# Designing a nanobody against a DsbD-domain protein

The target is a protein-disulfide reductase DsbD N-terminal domain-containing protein from Aquamicrobium sp.

Target sequence: MDRRAFLMFPAALLFAAAARAQPARLLPAEEAFRLSVRREAGGVLVFRWDIAQGHYLYRERFEARDAGTGAPLALDTGPGFMEEADANFGPSEVYYGEAVARLTPGEAARVNLVSQGCRKNEICYPPVSVTVDTRSLAIDEAGGGLDLDAAPEPR

Starting nanobody, numbered sequentially: QVQLVESGGGLVQAGGSLRLSCAASGRTSRINTVGWFRQAPGKEREIVGAIYWNGGRTYYADSVRGRVTISRDYAQNTVYLQMNSLKPEDTAVYYCAASRYEILNLENVEELFDYWGQGTQVTVSS

Co-folded model of the target and the binder:
């Protein structure tokens, strides 16, 4: 019977807490919330965000519009989790790991899609806007505040 | 594009007070955090404090806590740094900076600030 290996791991936690230096590894929004799109039967577009560890997206901040007319388009989303300590908006329904939204584009040639999220306890990102071509499914990320110092591109 | 212009620096006796101003212009709707930084001769730039655009919460570094107050004039898009009980070690160039992020952890955060003013000199004589 061996009974001498059961001590002692609390000391490592104290030591690790003293040596932290790199919150500077902030992911760009498009890497923290990596968007992809596919088409389903019936012409439905399925938007999927892969959400980096420690990040979340707000369910209620998803928005879609016809990019040509500005008309709002409905997004169909599933339930998320309540984040009680969100510093930006208070208690909020959010997604961890993955978020999925479905959209029937109708006659829209392009869809303007907005999302917003945070790195938990570190920062909250501004809203991110992209434009999606409803035929090719190409995603144009040149909108929003992706590059605050760059000159605006012609549209 | 956001521009920040600091003013109100100058020479002051130890124990005196100064009020610095940071006027923001341009696309100010993208600002979520405004910070005050300072750089003394031969030292690295350090945060003095910050104010959040939403709700007006403030943060102060330990080195200045109780002697400074950050406030906002909502109508003029201006942020103030009120400094009291000034000491010679408060001598520095003071910078206003703005971030598009709401920065929740202010440790090692200088790279998260997108826009910087040109700085204003504060000199505290003994």
């Amino acid at each position: 019977m061996d009974r001498r290996a059961f001590l002692m791991f609390p000391a490592a936690l104290l030591f690790a807490a003293a040596a932290r230096a790199q919150p500077a590894r902030l992911l760009p929004a498009e890497e923290a919330f990596r968007l992809s799109v596919r088409r389903e039967a019936g012409g439905v577009l399925v938007f999927r965000w892969d959400i980096a560890q420690g990040h979340y997206l707000y369910r209620e901040r998803f928005e879609a519009r016809d990019a040509g007319t500005g008309a709002p388009l409905a997004l169909d989303t599933g339930p998320g989790f309540m984040e009680e300590a969100d510093a930006n908006f208070g208690p909020s329904e959010v997604y961890y790991g993955e978020a999925v939204a479905r959209l029937t584009p109708g006659e829209a040639a392009r869809v303007n899609l907005v999302s917003q999220g945070c790195r938990k306890n570190e920062i909250c990102y501004p809203p991110v806007s992209v434009t999606v071509d409803t035929r090719s499914l190409a995603i144009d990320e040149a909108g929003g505040g992706l590059d605050l110092d760059a000159a605006p591109e012609p549209r | 594009q956001v521009q920040l212009v600091e003013s109100g620096g100058g020479l002051v006796q130890a124990g005196g007070s100064l009020r610095l101003s940071c006027a923001a212009s341009g696309r100010t709707s993208r600002i979520n955090t405004v910070g005050w930084f300072r750089q003394a001769p031969g030292k690295e730039r350090e945060i003095v404090g910050a104010i959040y655009w939403n709700g007006g919460r403030t943060y102060y570094a330990d080195s200045v806590r109780g002697r400074v107050t950050i406030s906002r004039d909502y109508a003029q898009n201006t942020v103030y740094l009120q400094m009291n009980s000034l000491k010679p070690e408060d001598t520095a160039v003071y910078y206003c900076a703005a971030s598009r992020y709401e920065i929740l952890n202010l440790e090692n955060v200088e790279e998260l600030f997108d826009y910087w003013g040109q700085g204003t000199q504060v000199t505290v004589s003994s």

None of these binders has been made or assayed, so every structure and binding effect is a prediction.

## Step 1

Problem: The reference, always the best design so far, is the starting nanobody. How does it fare with Tyr101 to Trp and Glu107 to Tyr, both in CDR3?

Solution: The pair brings a predicted loss and is dropped. Tyr101 lies against the target's Leu26, Ile123, Tyr125 and Pro126, while Glu107 has no lasting contact. The variant cannot be placed reliably. Tryptophan may be too bulky, but either change could be responsible.

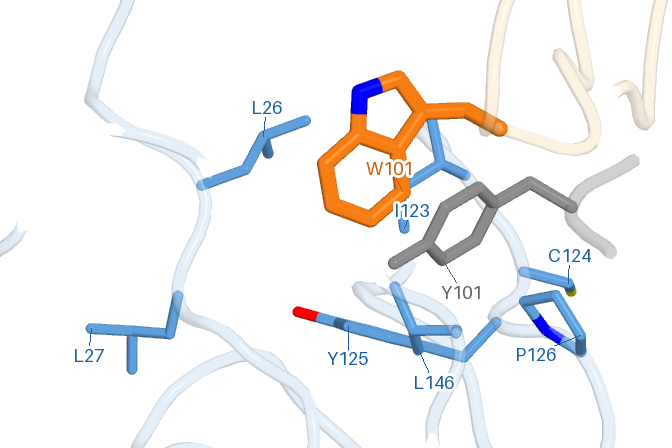
Tyr101 to Trp near target Leu26, Ile123 and Tyr125, with the old side chain gray, the new orange and target residues blue. The close-ups each come from a single predicted structure, whose polar contacts are dashed; the discussion ignores those that don't recur across predictions.

## Step 2

Problem: What does Arg30 to Ser in CDR1 do?

Solution: The predicted effect is positive, and Ser30 joins the reference. Arginine has no steady partner, whereas serine touches the target's Leu148 and hydrogen-bonds to its backbone. The smaller residue may let the loop approach more closely. Binder Arg27 also reaches target Asp149, and binder Asn105 adds a hydrogen bond to target Glu122.

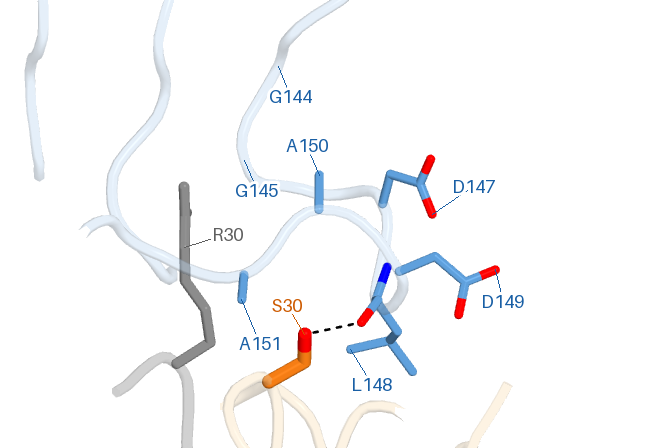
Arg30 to Ser near target Leu148 and Asp149.

## Step 3

Problem: What follows from combining Leu104 to Phe and Leu112 to Ile in CDR3?

Solution: A much weaker binder is expected, so neither is kept. Leu104 rests against target residues Asn121, Glu122 and Ile123, with a backbone hydrogen bond to Glu122, and Leu112 meets target Leu26. No dependable binding arrangement emerges afterward, and this step cannot separate the two changes.

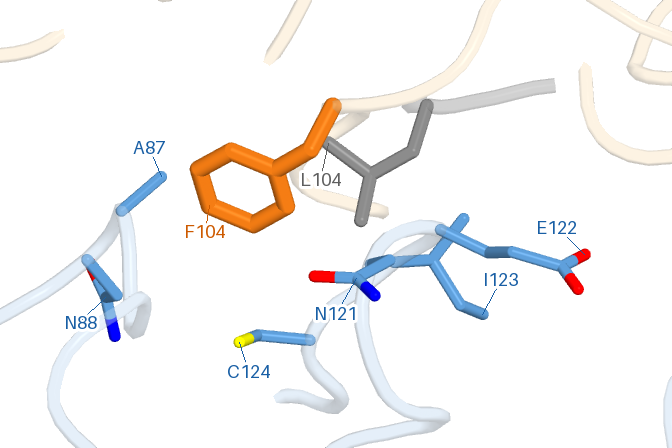
Leu104 to Phe near target Asn121, Glu122 and Ile123.

## Step 4

Problem: What about Leu112 to Ile alone?

Solution: This is a poorer predicted binder, and Leu112 stays. Its placement is uncertain. Isoleucine branches nearer the backbone, which may spoil the fit against target Leu26. The loss is smaller than in step 3, suggesting that Phe104 does harm of its own.

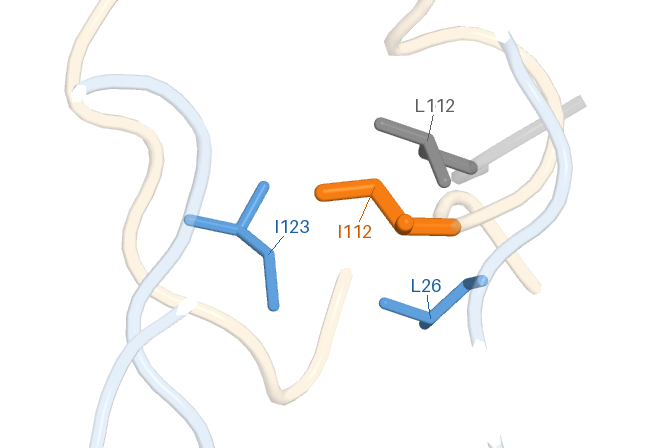
Leu112 to Ile near target Leu26 and Ile123.

## Step 5

Problem: How do Tyr101 to Phe and Leu112 to Phe work together?

Solution: They are predicted to stabilize the complex, and both enter the reference. Phe101 keeps tyrosine's partners and adds target Cys124, while Phe112 touches target Ile123 as well as Leu26. Two nonpolar rings plausibly suit this hydrophobic patch, though neither can be credited alone.

The binder also shifts. Its Ile103 leaves target Ile123, its Leu104 reaches target Cys124, and its Asn105 trades hydrogen bonds with target Glu122 for one to the backbone of target Asn121.

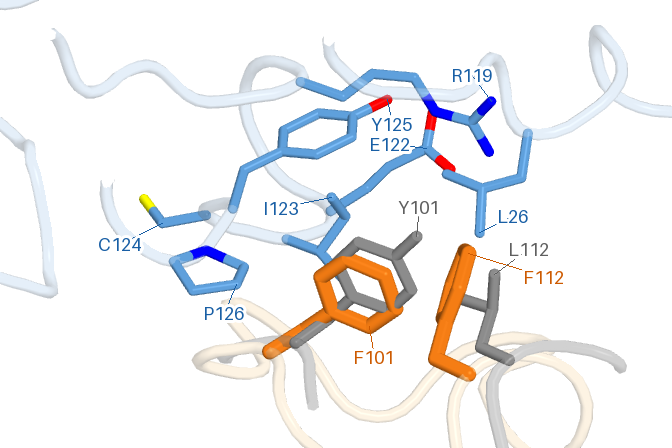
Tyr101 to Phe and Leu112 to Phe near target Leu26, Ile123 and Tyr125.

## Step 6

Problem: What is the effect of Asn105 to Ile in CDR3?

Solution: The predicted loss is large, and Asn105 remains. The model no longer settles on a binding position. Isoleucine's side chain cannot hydrogen-bond, so it probably cannot replace asparagine beside the backbone of target Asn121.

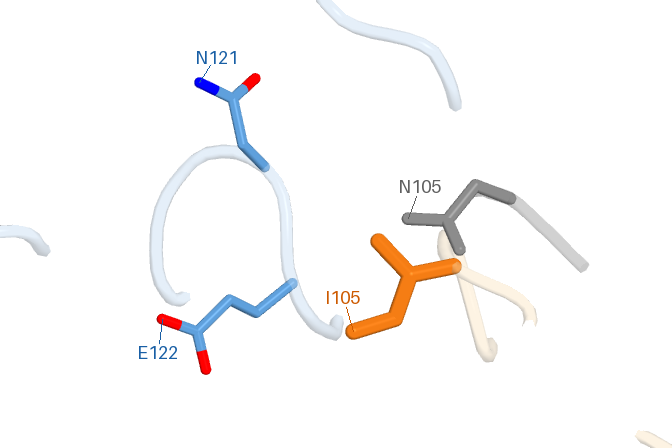
Asn105 to Ile near target Asn121 and Glu122.

## Step 7

Problem: How does the binder respond to Phe101 to Ser?

Solution: It is expected to be far weaker, so the reference stands. Phenylalanine spans target Leu26 and the stretch from Ile123 to Pro126. The serine variant has no trustworthy fit, presumably because a small polar group leaves that surface uncovered.

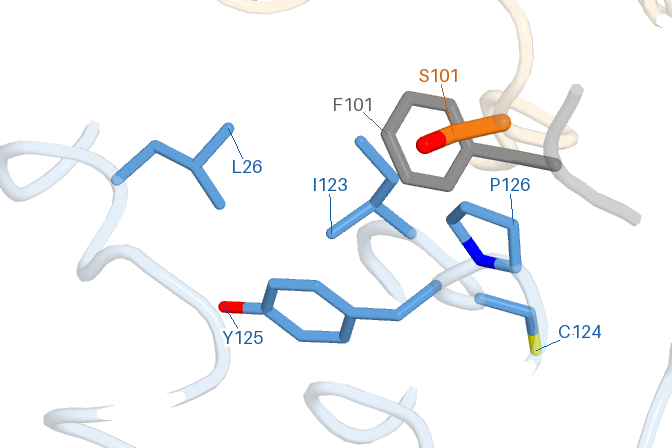
Phe101 to Ser near target Leu26, Ile123 and Pro126.

## Step 8

Problem: And Phe101 to Arg?

Solution: The predicted effect is strongly negative, and Phe101 is retained. Again the complex cannot be modelled with confidence. Arginine is long but brings a charge to a largely nonpolar site, so size alone seems insufficient.

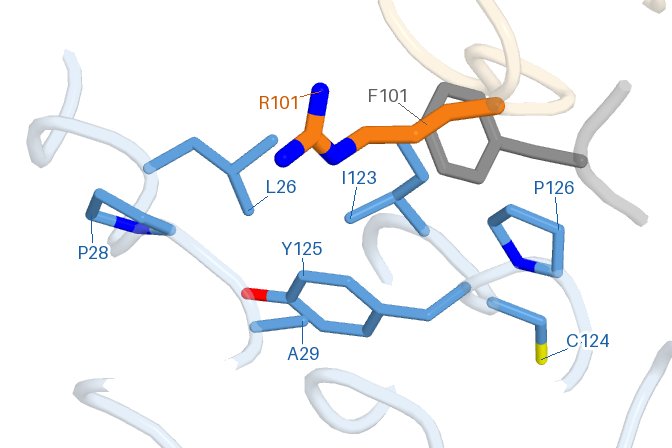
Phe101 to Arg near target Leu26, Ile123 and Tyr125.

## Step 9

Problem: What comes of Phe112 to Trp?

Solution: Predicted binding is about the same, and the reference keeps Phe112. Both rings contact target Leu26 and Ile123. The binder shifts, its Arg57 meeting target Phe89 while its Arg100 leaves target Pro126. There appears to be room for a larger ring, but no reward.

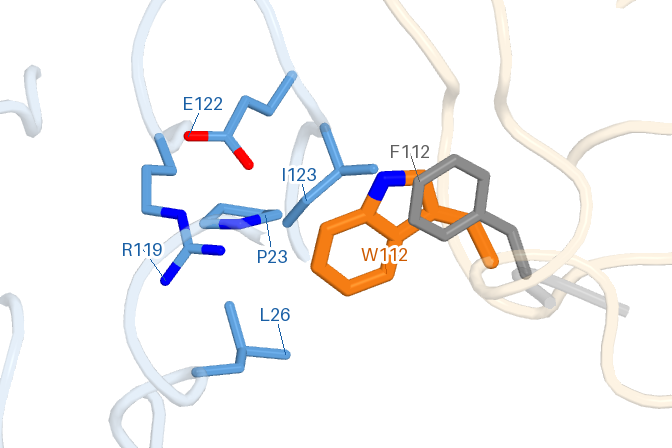
Phe112 to Trp near target Leu26 and Ile123.

## Step 10

Problem: What happens with Leu104 to Gly?

Solution: The change is predicted to destabilize the complex severely and is discarded. Leucine lies along the target from Asn121 to Cys124, and without it the binder's position is unresolved. Glycine could still make the backbone hydrogen bond to target Glu122, so lost packing or added flexibility is the likelier cause.

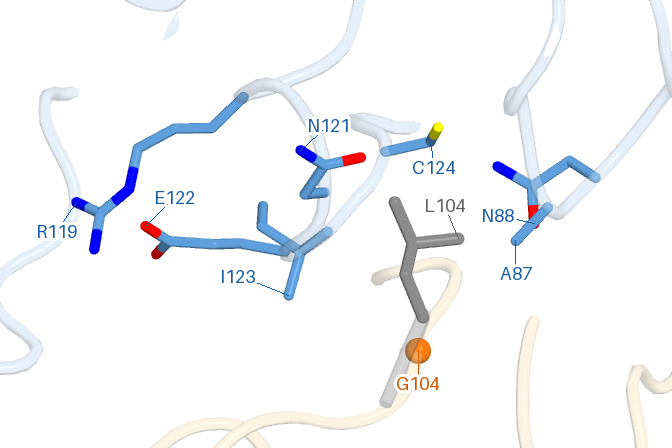
Leu104 to Gly near target Asn121 through Cys124.

## Step 11

Problem: How does Glu102 to Phe in CDR3 compare with the reference?

Solution: It gives a large predicted gain and is carried forward. Glutamate touches target Asn88 and Cys124, whereas phenylalanine touches Cys124 and Tyr125. Both keep the backbone hydrogen bond to Cys124. The ring probably covers this surface better and avoids burying a charge.

Elsewhere, binder Glu111 gains a salt bridge with target Arg119, though it also nears the like-charged target Glu122. Binder Arg100 loses contact with target Pro126.

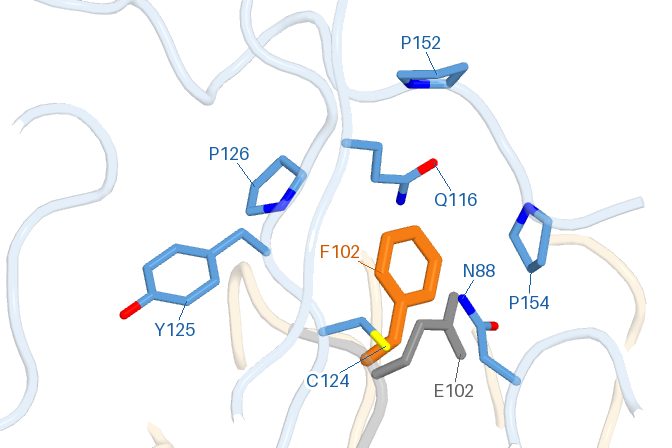
Glu102 to Phe near target Asn88, Cys124 and Tyr125.

## Step 12

Problem: Does Tyr59 to Leu in CDR2 make a difference?

Solution: The predicted effect is neutral, so Tyr59 stays. Neither side chain holds a contact with the target. Binder Glu111 moves away from target Glu122, with no evident benefit.

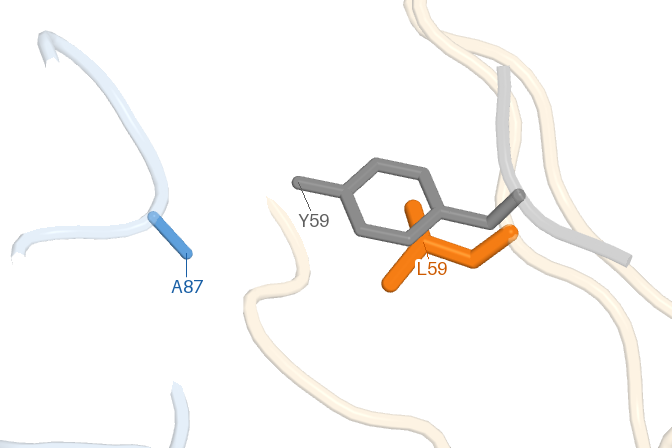
Tyr59 to Leu with target Ala87.

## Step 13

Problem: What does Phe112 to Met do?

Solution: A weaker binder is expected, and the change is set aside. Methionine keeps target Leu26 and Ile123 but loses the contact that phenylalanine now makes with target Glu122. Binder Glu111 also leaves that residue. A flexible chain may cover the patch less well than a ring.

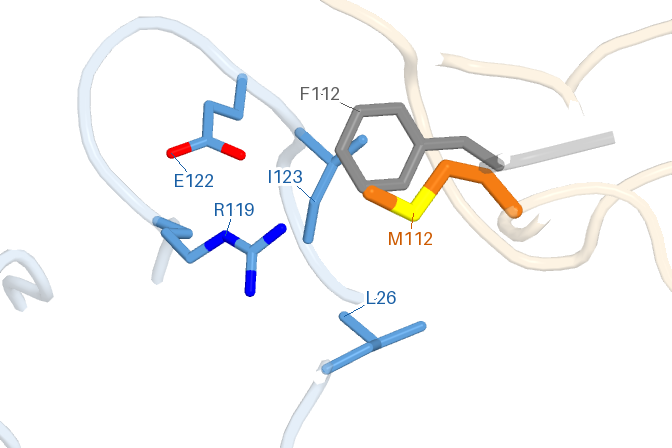
Phe112 to Met near target Leu26, Glu122 and Ile123.

## Step 14

Problem: How does Ser29 to Thr in CDR1 fare?

Solution: Predicted binding is essentially unchanged, and so Ser29 remains. Neither residue engages the target steadily, which probably explains why an extra methyl group matters little.

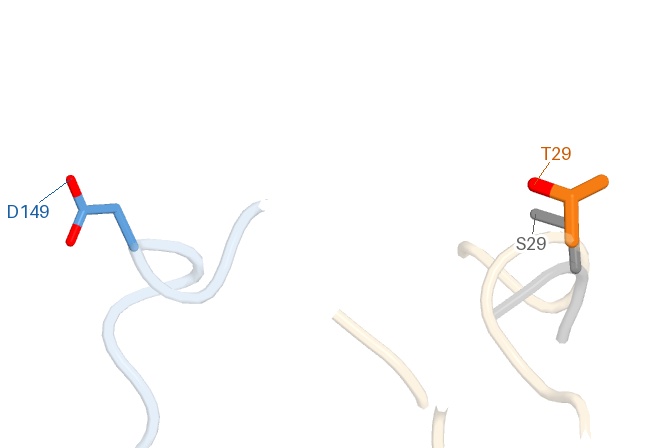
Ser29 to Thr with target Asp149.

## Step 15

Problem: What results from Asn32 to Lys in CDR1?

Solution: The outcome is a predicted loss, leaving the reference as it is. Asparagine only grazes target Pro126, and lysine grazes both Pro126 and Asp149 without forming a salt bridge. These faint contacts do not explain the loss.

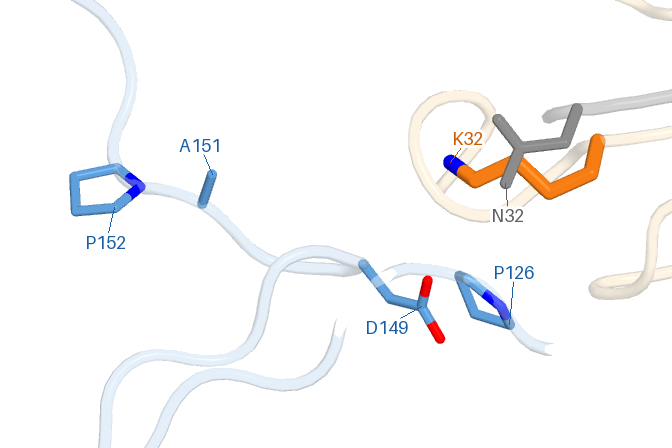
Asn32 to Lys near target Pro126 and Asp149.

## Step 16

Problem: What is the effect of Arg100 to Tyr in CDR3?

Solution: The variant is a poorer predicted binder and is not kept. Arginine rests against target Leu148, and tyrosine adds target Pro126 and Leu146, so the contacts alone do not account for the result. Arginine's charge may suit a loop that carries target Asp147 and Asp149.

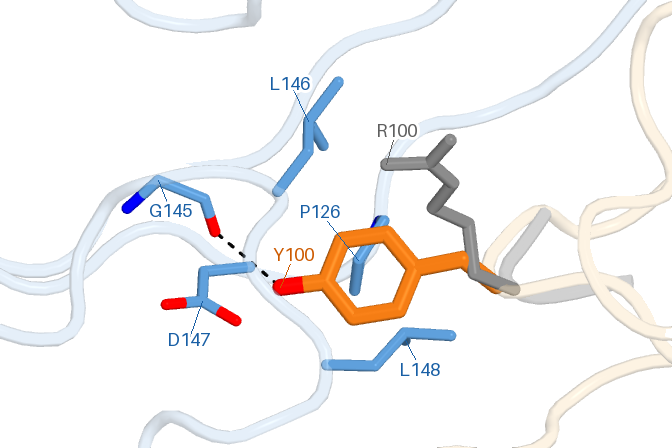
Arg100 to Tyr near target Pro126, Leu146 and Leu148.

## Step 17

Problem: What happens when Arg27 to Ser in CDR1 accompanies Phe102 to Val?

Solution: The pair is predicted to destabilize the complex markedly, and both are dropped. Ser27 loses arginine's light contact with target Asp147 and Asp149. Val102 keeps the backbone hydrogen bond to target Cys124 but exchanges target Tyr125 for Asn88, which binder Leu104 stops touching. Step 11 makes the missing ring the likelier cause, although the changes are not separated.

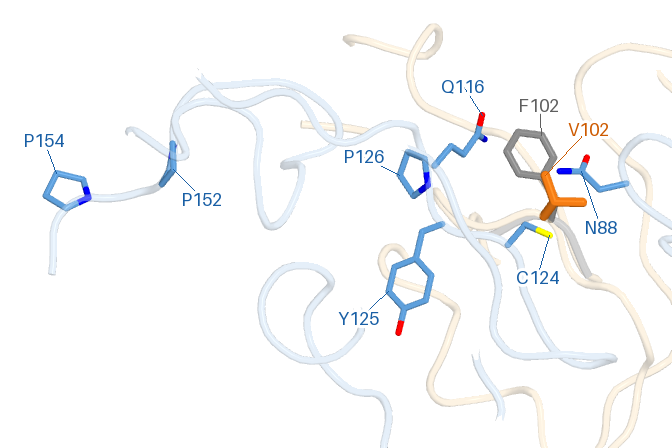
Phe102 to Val near target Asn88, Cys124 and Tyr125.

## Step 18

Problem: How does Tyr59 to Arg compare?

Solution: There is no clear predicted gain or loss, and Tyr59 is retained. Arginine adds a hydrogen bond to the backbone of target Ala87, where tyrosine has no stable contact. That bond may only offset the cost of ordering a flexible side chain.

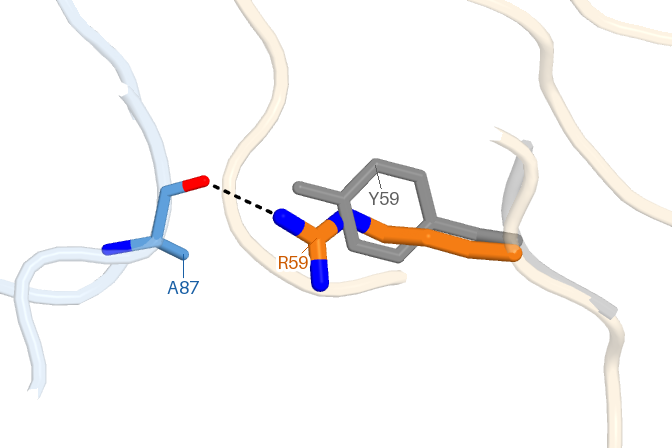
Tyr59 to Arg with target Ala87.

## The resulting design

The best design is the reference from step 11, a far better predicted binder than the start, with a confidently modelled interface. It carries Arg30 to Ser, Tyr101 to Phe, Glu102 to Phe and Leu112 to Phe.

Final sequence: QVQLVESGGGLVQAGGSLRLSCAASGRTSSINTVGWFRQAPGKEREIVGAIYWNGGRTYYADSVRGRVTISRDYAQNTVYLQMNSLKPEDTAVYYCAASRFFILNLENVEEFFDYWGQGTQVTVSS

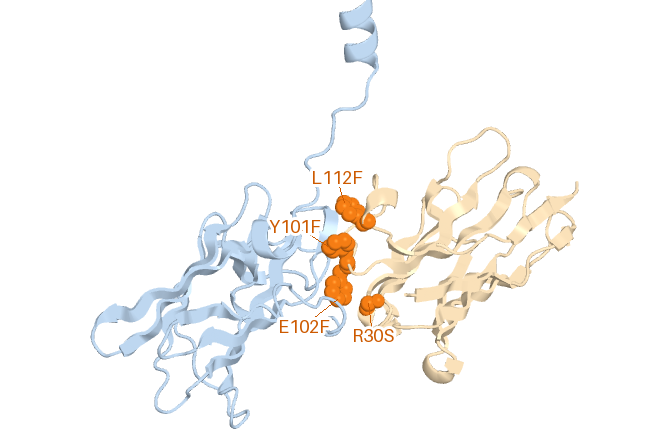
The whole final complex, with the target pale blue, the binder pale orange and side chains that differ from the start as orange spheres.

## What this target wants

The predictions favor a CDR3 that runs along the target's Glu122 to Cys124 strand, held by backbone hydrogen bonds from binder positions 102 and 104. Around it, they favor phenylalanine at 101 and phenylalanine or tryptophan at 112, covering target Leu26 and Ile123. Phenylalanine at 102, against target Cys124 and Tyr125, gives the largest predicted gain, and leucine is preferred at 104.

Among polar binder residues, the models favor Asn105 beside target Asn121 and Arg100 beside target Leu148, and they pair Glu111 with target Arg119. Serine is preferred to arginine at 30, although its contact with target Leu148 does not persist in the final model.

The predictions argue against small polar or charged residues at binder position 101, glycine and probably phenylalanine at 104, isoleucine at 105, isoleucine or methionine at 112, lysine at 32 and tyrosine at 100. The changes tried at 29 and 59 make little predicted difference, even when they add a hydrogen bond.